# Mutating a minibinder against *Pyrococcus horikoshii* PH0284

A phenylalanine in a surface loop marked the site studied on the UPF0273 protein PH0284 from *Pyrococcus horikoshii*. The same loop carried an isoleucine, and other loops contributed glutamates and further hydrophobic surface. A helical minibinder of 73 residues was modelled against this site.

Target sequence: MTRRVKTGIPGVDEILHGGIPERNVVLLSGGPGTGKTIFSQQFLWNGLKMGEPGIYVALEEHPVQVRQNMAQFGWDVKPYEEKGMFAMVDAFTAGIGKSKEYEKYIVHDLTDIREFIEVLRQAIRDINAKRVVVDSVTTLYINKPAMARSIILQLKRVLAGTGCTSIFVSQVSVGERGFGGPGVEHGVDGIIRLDLDEIDGELKRSLIVWKMRGTSHSMRRHPFDITDKGIIVYPDKVLKRGKVLEL

Starting binder sequence: MRRLLDLFDDLDDDDRRYLRYVLRKFERLRRFFRARGDGDENFAQIIAYLRRQLRNFSPDVVEAFLRYAEERR

Backbone model:
């Protein structure tokens, strides 16, 4: 029986029937405004509070801004960085400006997956990481979409092999027959999809687990809110999609 | 700006997606450094980096990007 990693996100561990199976790589897919980044940051923050070291790989935003955004939810990671429990991997700035004065882990060339993996491995070893977020994994193959599955598999081997339980954030629409490139869905252990739908004139957020290797899980679409304390998922509620309530 | 926008329409989906990513990265880096009062040295570093990211694009696209970026110096 595989150990479960608690996300600590209200309602999510219930939907997953105990949490994420340890060492799983989970693809977190959704469109703009669905809360993918918040979900992934909350996962790491809750891990820190549980004593599990975490890594955030910043591919789409400046690390300073990421820390500030997390702090707005009360997730101040700087003390954890100072004591070696949290690492920021800067895969955004390429070392431009004074980034070398503030960031310990910098990836200078994203077209070289070997450098990315080397930097990530160093961070994992340095803090004995247990949780890793890559935000966004799509950025790693945005210039070579055909390499998406290969890159995902390489990352999974490193992360699962070192004992990490990981979330890969994907910026592509899942509903259009893709999860971030050809075959990406076959390279991951789990898929959580976040959606933002207009229902009866209101925007509604929902979460559904498409798959999760090693566990049963709810097969239903559950509503959720983003609050000033993070995401809250309602595992006892079901969100019906579309406008097909009447014929 | 118009020339870059016109070139957008001539690109295939993959190249358009990548160019959009490069423009977004330029804007985010510039916004961050402007907010902190950093000087022209950071601009040159941003341009050198992003120019390398566009090395497989036509000279017309690269030149249009450079004009777009200079207008937003």

All structures and changes in binding came from computation, not measurement.

In the starting model, helix 2 of the binder ran from target Pro145 and Ile142, past Glu60 and Phe92, to His62 and Val64. Binder Lys25, Arg28 and Leu29 gathered around target Phe92, while helix 3 covered target Ile96. Each trial applied several mutations to the parent sequence, meaning the best design at that point, and was judged against it.

## Trial 1: Y18F, K25H and Q45E

Binder Tyr18 lay against target Ile142 and Asn143. Binder Lys25 and Gln45 touched target Phe92 and Ile96 and hydrogen-bonded to the backbones of Phe92 and Gly97, respectively. With Y18F, K25H and Q45E, predicted affinity was essentially unchanged, and the parent was kept. The replacements preserved these contacts, suggesting that neither the Tyr18 hydroxyl nor a lysine at position 25 was indispensable.

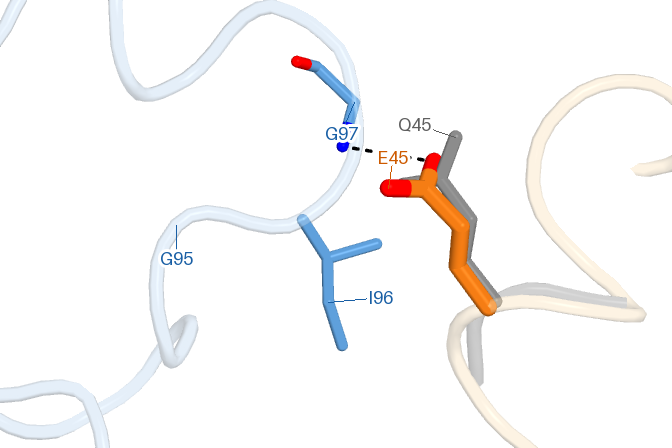
Q45E beside target Gly95, Ile96 and Gly97, with the old side chain gray, the new one orange and target residues blue. These views use one predicted model apiece and draw its polar contacts as dashes; a bond that most other predictions lack is treated as absent in the text.

## Trial 2: F32Y, R36L, I46V and Y49V

In helix 2, Phe32 rested on target His62 and Val64, and Arg36 grazed target Val64 and Gln68. In helix 3, Ile46 and Tyr49 covered target Ile96, the tyrosine also reaching Ala94. Mutating them decreased predicted affinity, and the variant was dropped.

Tyr32 and both valines kept the same partners, but Leu36 made no lasting contact, and binder Arg28 lost its salt bridge to target Glu60. The smaller valines may have buried Ile96 less completely, although no mutation was isolated.

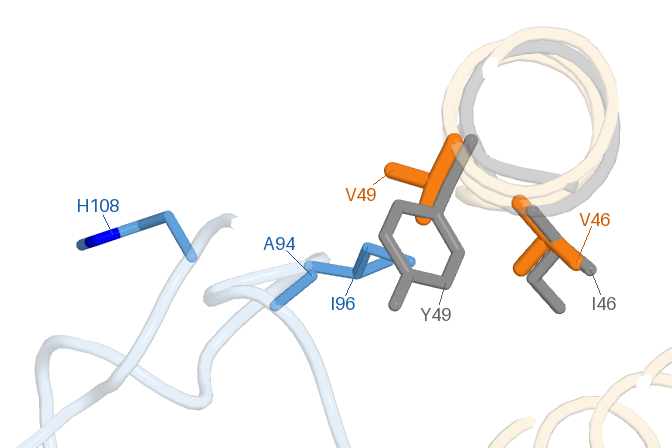
Y49V and I46V with target Ala94, Ile96 and His108.

## Trial 3: Y18F, N42A, Q45E and Q53K

Y18F and Q45E returned alongside mutations of helix 3 residues Asn42, which brushed target Ile96 and Gly97, and Gln53, which brushed target Thr111. Predicted affinity held steady, leaving the parent in place. Phe18 and Glu45 again preserved their contacts, Lys53 had no stable partner, and a new salt bridge from binder Asp38 to target Lys98 brought no evident net benefit.

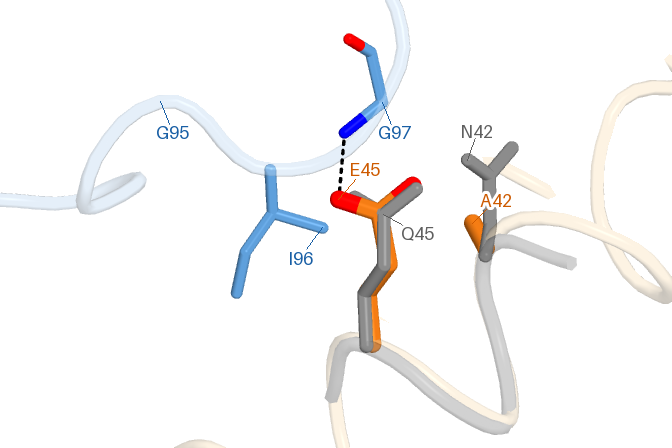
Q45E and N42A with target Gly95, Ile96 and Gly97.

## Trial 4: V22S, R28K and D38E

Binder Arg28 leaned on target Phe92 and held Glu60 through a salt bridge and a backbone hydrogen bond, whereas binder Val22 and Asp38 had no consistent target partners. Predicted affinity increased, and this variant became the parent sequence.

Lys28 reproduced the arginine's interactions, keeping a positive charge beside the acidic loop, while Ser22 and Glu38 made no lasting contact. The contacts did not explain the gain.

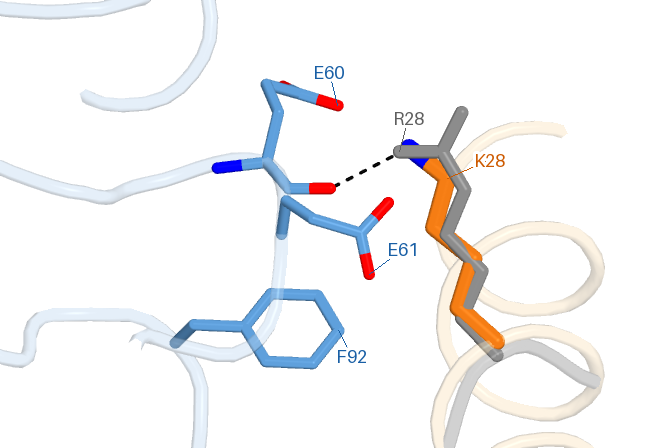
R28K with target Glu60, Glu61 and Phe92.

## Trial 5: D10A, Y18L and N42A

Leucine replaced the Tyr18 ring that lay on target Ile142 and Asn143, and alanines replaced the peripheral Asn42 and the noncontacting Asp10 of helix 1. The result was a decrease in predicted affinity, so the parent stood.

Leu18 touched only Asn143, binder Arg17 also left Ile142, and binder Lys28 lost its salt bridge to target Glu60. Poorer coverage of the hydrophobic Ile142 may have contributed.

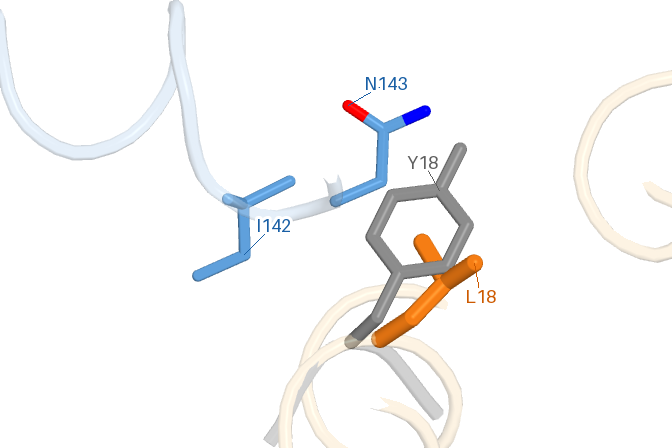
Y18L with target Ile142 and Asn143.

## Trial 6: L4V, D13G, Y18L and R20A

Y18L was next combined with mutations of Leu4 in helix 1 and Asp13 and Arg20 in helix 2, none of which engaged the target. Predicted affinity decreased sharply, and the variant was discarded.

The binder could not be placed reliably, so its contacts could not be read. Glycine, which favors helices poorly, might have loosened the start of helix 2, but this remained conjecture.

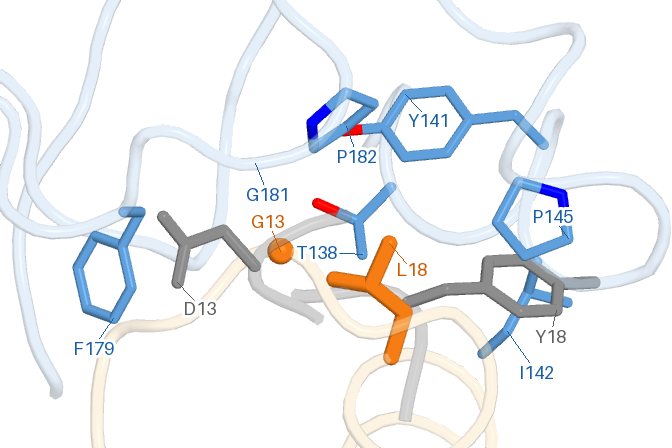
Y18L and D13G, with the old binder laid onto the new pose, and target Thr138, Tyr141, Ile142, Pro145, Phe179, Gly181 and Pro182.

## Trial 7: D6R, F8L, Y18L and E63D

Here Y18L accompanied mutations of Asp6 and Phe8 in helix 1 and Glu63 in helix 4, all three outside the interface. No appreciable change in predicted affinity followed, and the parent was retained.

This time Leu18 touched target Ile142, and binder Glu38 paired with target Lys98, perhaps offsetting losses that included the Lys28 salt bridge. Leucine at position 18 was evidently tolerated in some combinations.

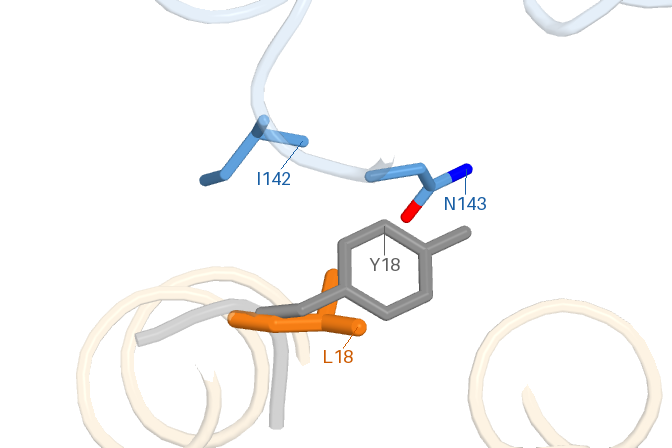
Y18L beside target Ile142 and Asn143.

## Trial 8: D12G, D14P, R17A and N42A

Early in helix 2, Asp14 met target Pro145 and Arg17 met target Ile142. They were mutated together with Asn42 and the noncontacting loop residue Asp12. Predicted affinity stayed level, and nothing was carried forward. Pro14 and Ala17 kept the same partners, implying that these contacts depended little on charge.

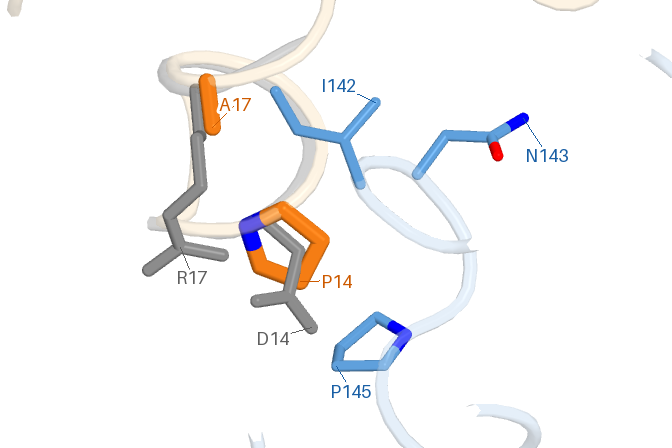
D14P and R17A with target Ile142, Asn143 and Pro145.

## Trial 9: D14Y, R36T and Q45A

These mutations altered binder Asp14, beside target Pro145; Arg36, at the margin of target Val64 and Gln68; and Gln45, on target Ile96 and Gly97. The variant matched the parent in predicted affinity and was not adopted.

Tyr14 still met Pro145, and Ala45 still touched Ile96 but lacked the hydrogen bond to Gly97. That bond appeared dispensable, unless a new one from binder Tyr21 to the target Leu59 backbone compensated.

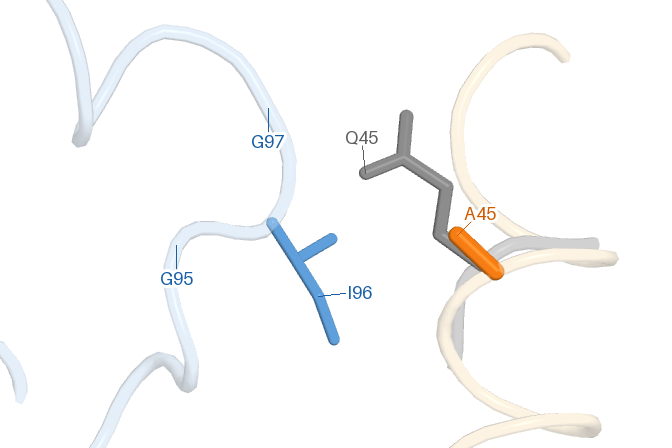
Q45A with target Gly95, Ile96 and Gly97.

## Trial 10: D14P, R17A, Y18L and N56D

Binder Asp14, Arg17 and Tyr18, which together covered target Ile142, Asn143 and Pro145, were mutated along with Asn56, a loop residue off the interface. A slight increase in predicted affinity made this the new parent sequence.

Pro14 reached Asn143 as well as Pro145, Ala17 stayed on Ile142, and Leu18 touched Asn143. Binder Tyr21 hydrogen-bonded to the target Leu59 backbone, and Lys28 moved its salt bridge from target Glu60 to Glu61. Proline often suits the first turn of a helix, but D14P and R17A had brought no gain in trial 8, so the benefit may have depended on the combination.

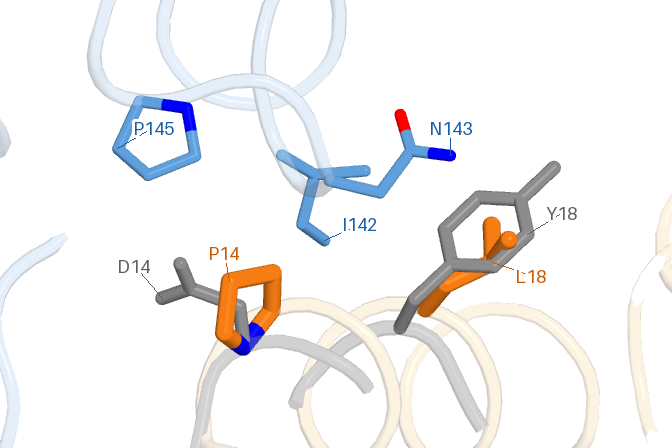
Y18L and D14P with target Ile142, Asn143 and Pro145.

## Trial 11: D6R, D40A, I46M and I47L

Binder Ile46 now only skimmed target Ile96, and binder Asp6, Asp40 and Ile47 had no regular target contact. Mutating them left predicted affinity about the same, and the parent remained. Met46 was equally marginal. Binder Arg55 gained a hydrogen bond to target Thr111 while Arg24 lost its salt bridge to target Glu60, possibly an even trade.

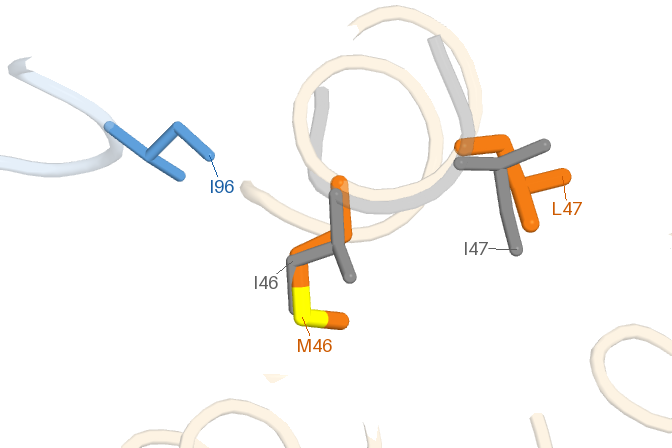
I46M and I47L with target Ile96.

## Trial 12: D6R, A35E and N42A

Of binder Asp6, Ala35 and Asn42, only the last approached the target, at Ile96 and Gly97. Predicted affinity scarcely moved, and the mutations were set aside. Ala42 still grazed Ile96, and the new charges found no steady target partners, which probably explained their lack of effect.

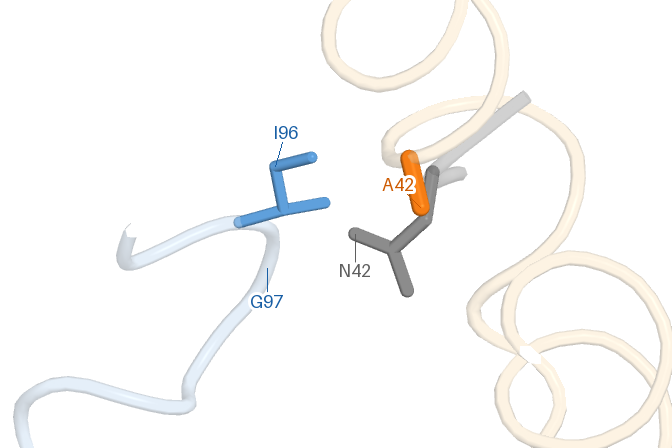
N42A with target Ile96 and Gly97.

## Trial 13: R20A, N42A, A44P and R52K

N42A was tried with mutations of the noncontacting Arg20 in helix 2 and Ala44 and Arg52 in helix 3. With predicted affinity unaltered, the parent was kept. The new residues added no contacts, and binder Arg24 and Lys28 lost their salt bridges to target Glu60 and Glu61, suggesting that those pairings contributed little.

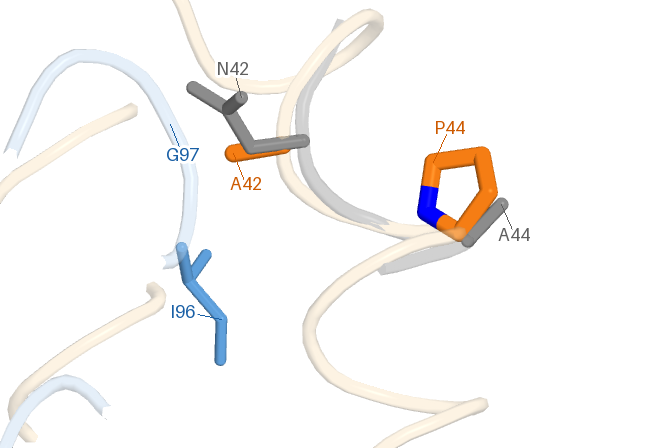
N42A and A44P with target Ile96 and Gly97.

## Trial 14: D10A, R20A, A44P and V62I

Binder Asp10, Arg20, Ala44 and Val62, one in each helix, all lacked stable target contacts. Their mutation made no clear difference to predicted affinity and was not retained. The replacements also stayed off the interface, consistent with that result, although binder Asn42 gained a hydrogen bond to the target Gly97 backbone and Arg24 again lost its salt bridge.

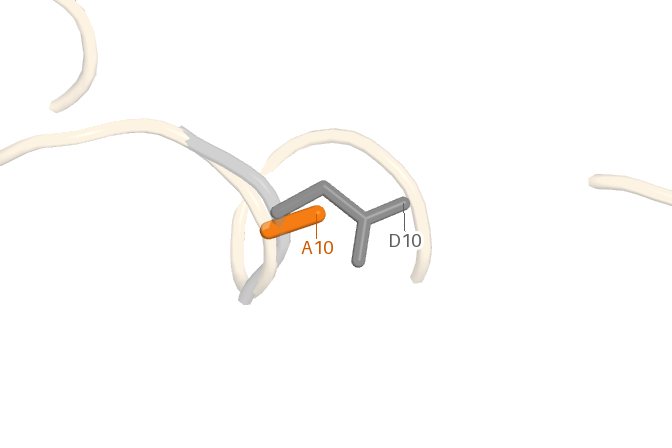
D10A, with no target residue close enough to be drawn.

## Trial 15: I46M, L50F, D60E and L66M

Binder Ile46, at the fringe of target Ile96, was mutated with Leu50 in helix 3 and Asp60 and Leu66 in helix 4, which did not engage the target. Predicted affinity increased, and the mutations were carried forward.

Met46 now settled against Ile96, while the other replacements remained off the interface. Because I46M had not done this in trial 11, its companions may have adjusted the binder's internal packing to position it, though none was tested alone.

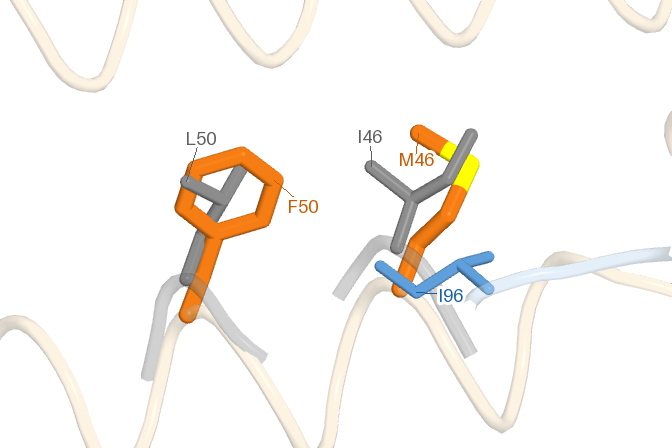
I46M and L50F with target Ile96.

## The final design and the preferences of the site

The best design combined the mutations of trials 4, 10 and 15, and its predicted affinity was far higher than that of the starting binder. Its interface was modelled with confidence.

Final binder sequence: MRRLLDLFDDLDDPDRALLRYSLRKFEKLRRFFRARGEGDENFAQMIAYFRRQLRDFSPEVVEAFMRYAEERR

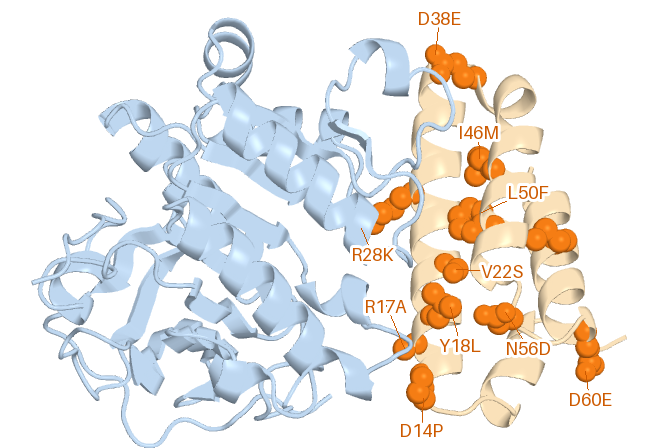
The whole final complex, with the target pale blue, the binder pale orange and side chains that differ from the start as orange spheres.

The predictions favored a largely hydrophobic face on helices 2 and 3. Binder Lys25, Lys28 and Leu29 surrounded target Phe92, Tyr21 covered target Thr139 and Ile142, and Phe32 lay on target His62 and Val64. Binder Phe33, Gln45, Met46 and Tyr49 enclosed target Ile96. Positions 21, 29 and 33 were never mutated, so the case for their bulky side chains rested on contacts alone.

Beside the target glutamates, a long, positive side chain fitted position 28, keeping its backbone hydrogen bond while salt bridges came and went. Binder Glu38 complemented target Lys98, position 25 tolerated histidine, and position 45 accepted glutamate or alanine. Near target Ile142 and Pro145, compact nonpolar residues sufficed at positions 14 and 17, while position 18 held its contacts more consistently with an aromatic ring than with leucine.

With the caution that mutations were tested only in groups, the predictions argued against shrinking positions 46 and 49 together, withdrawing both positions 17 and 18 from target Ile142, or combining Leu18 with glycine at position 13.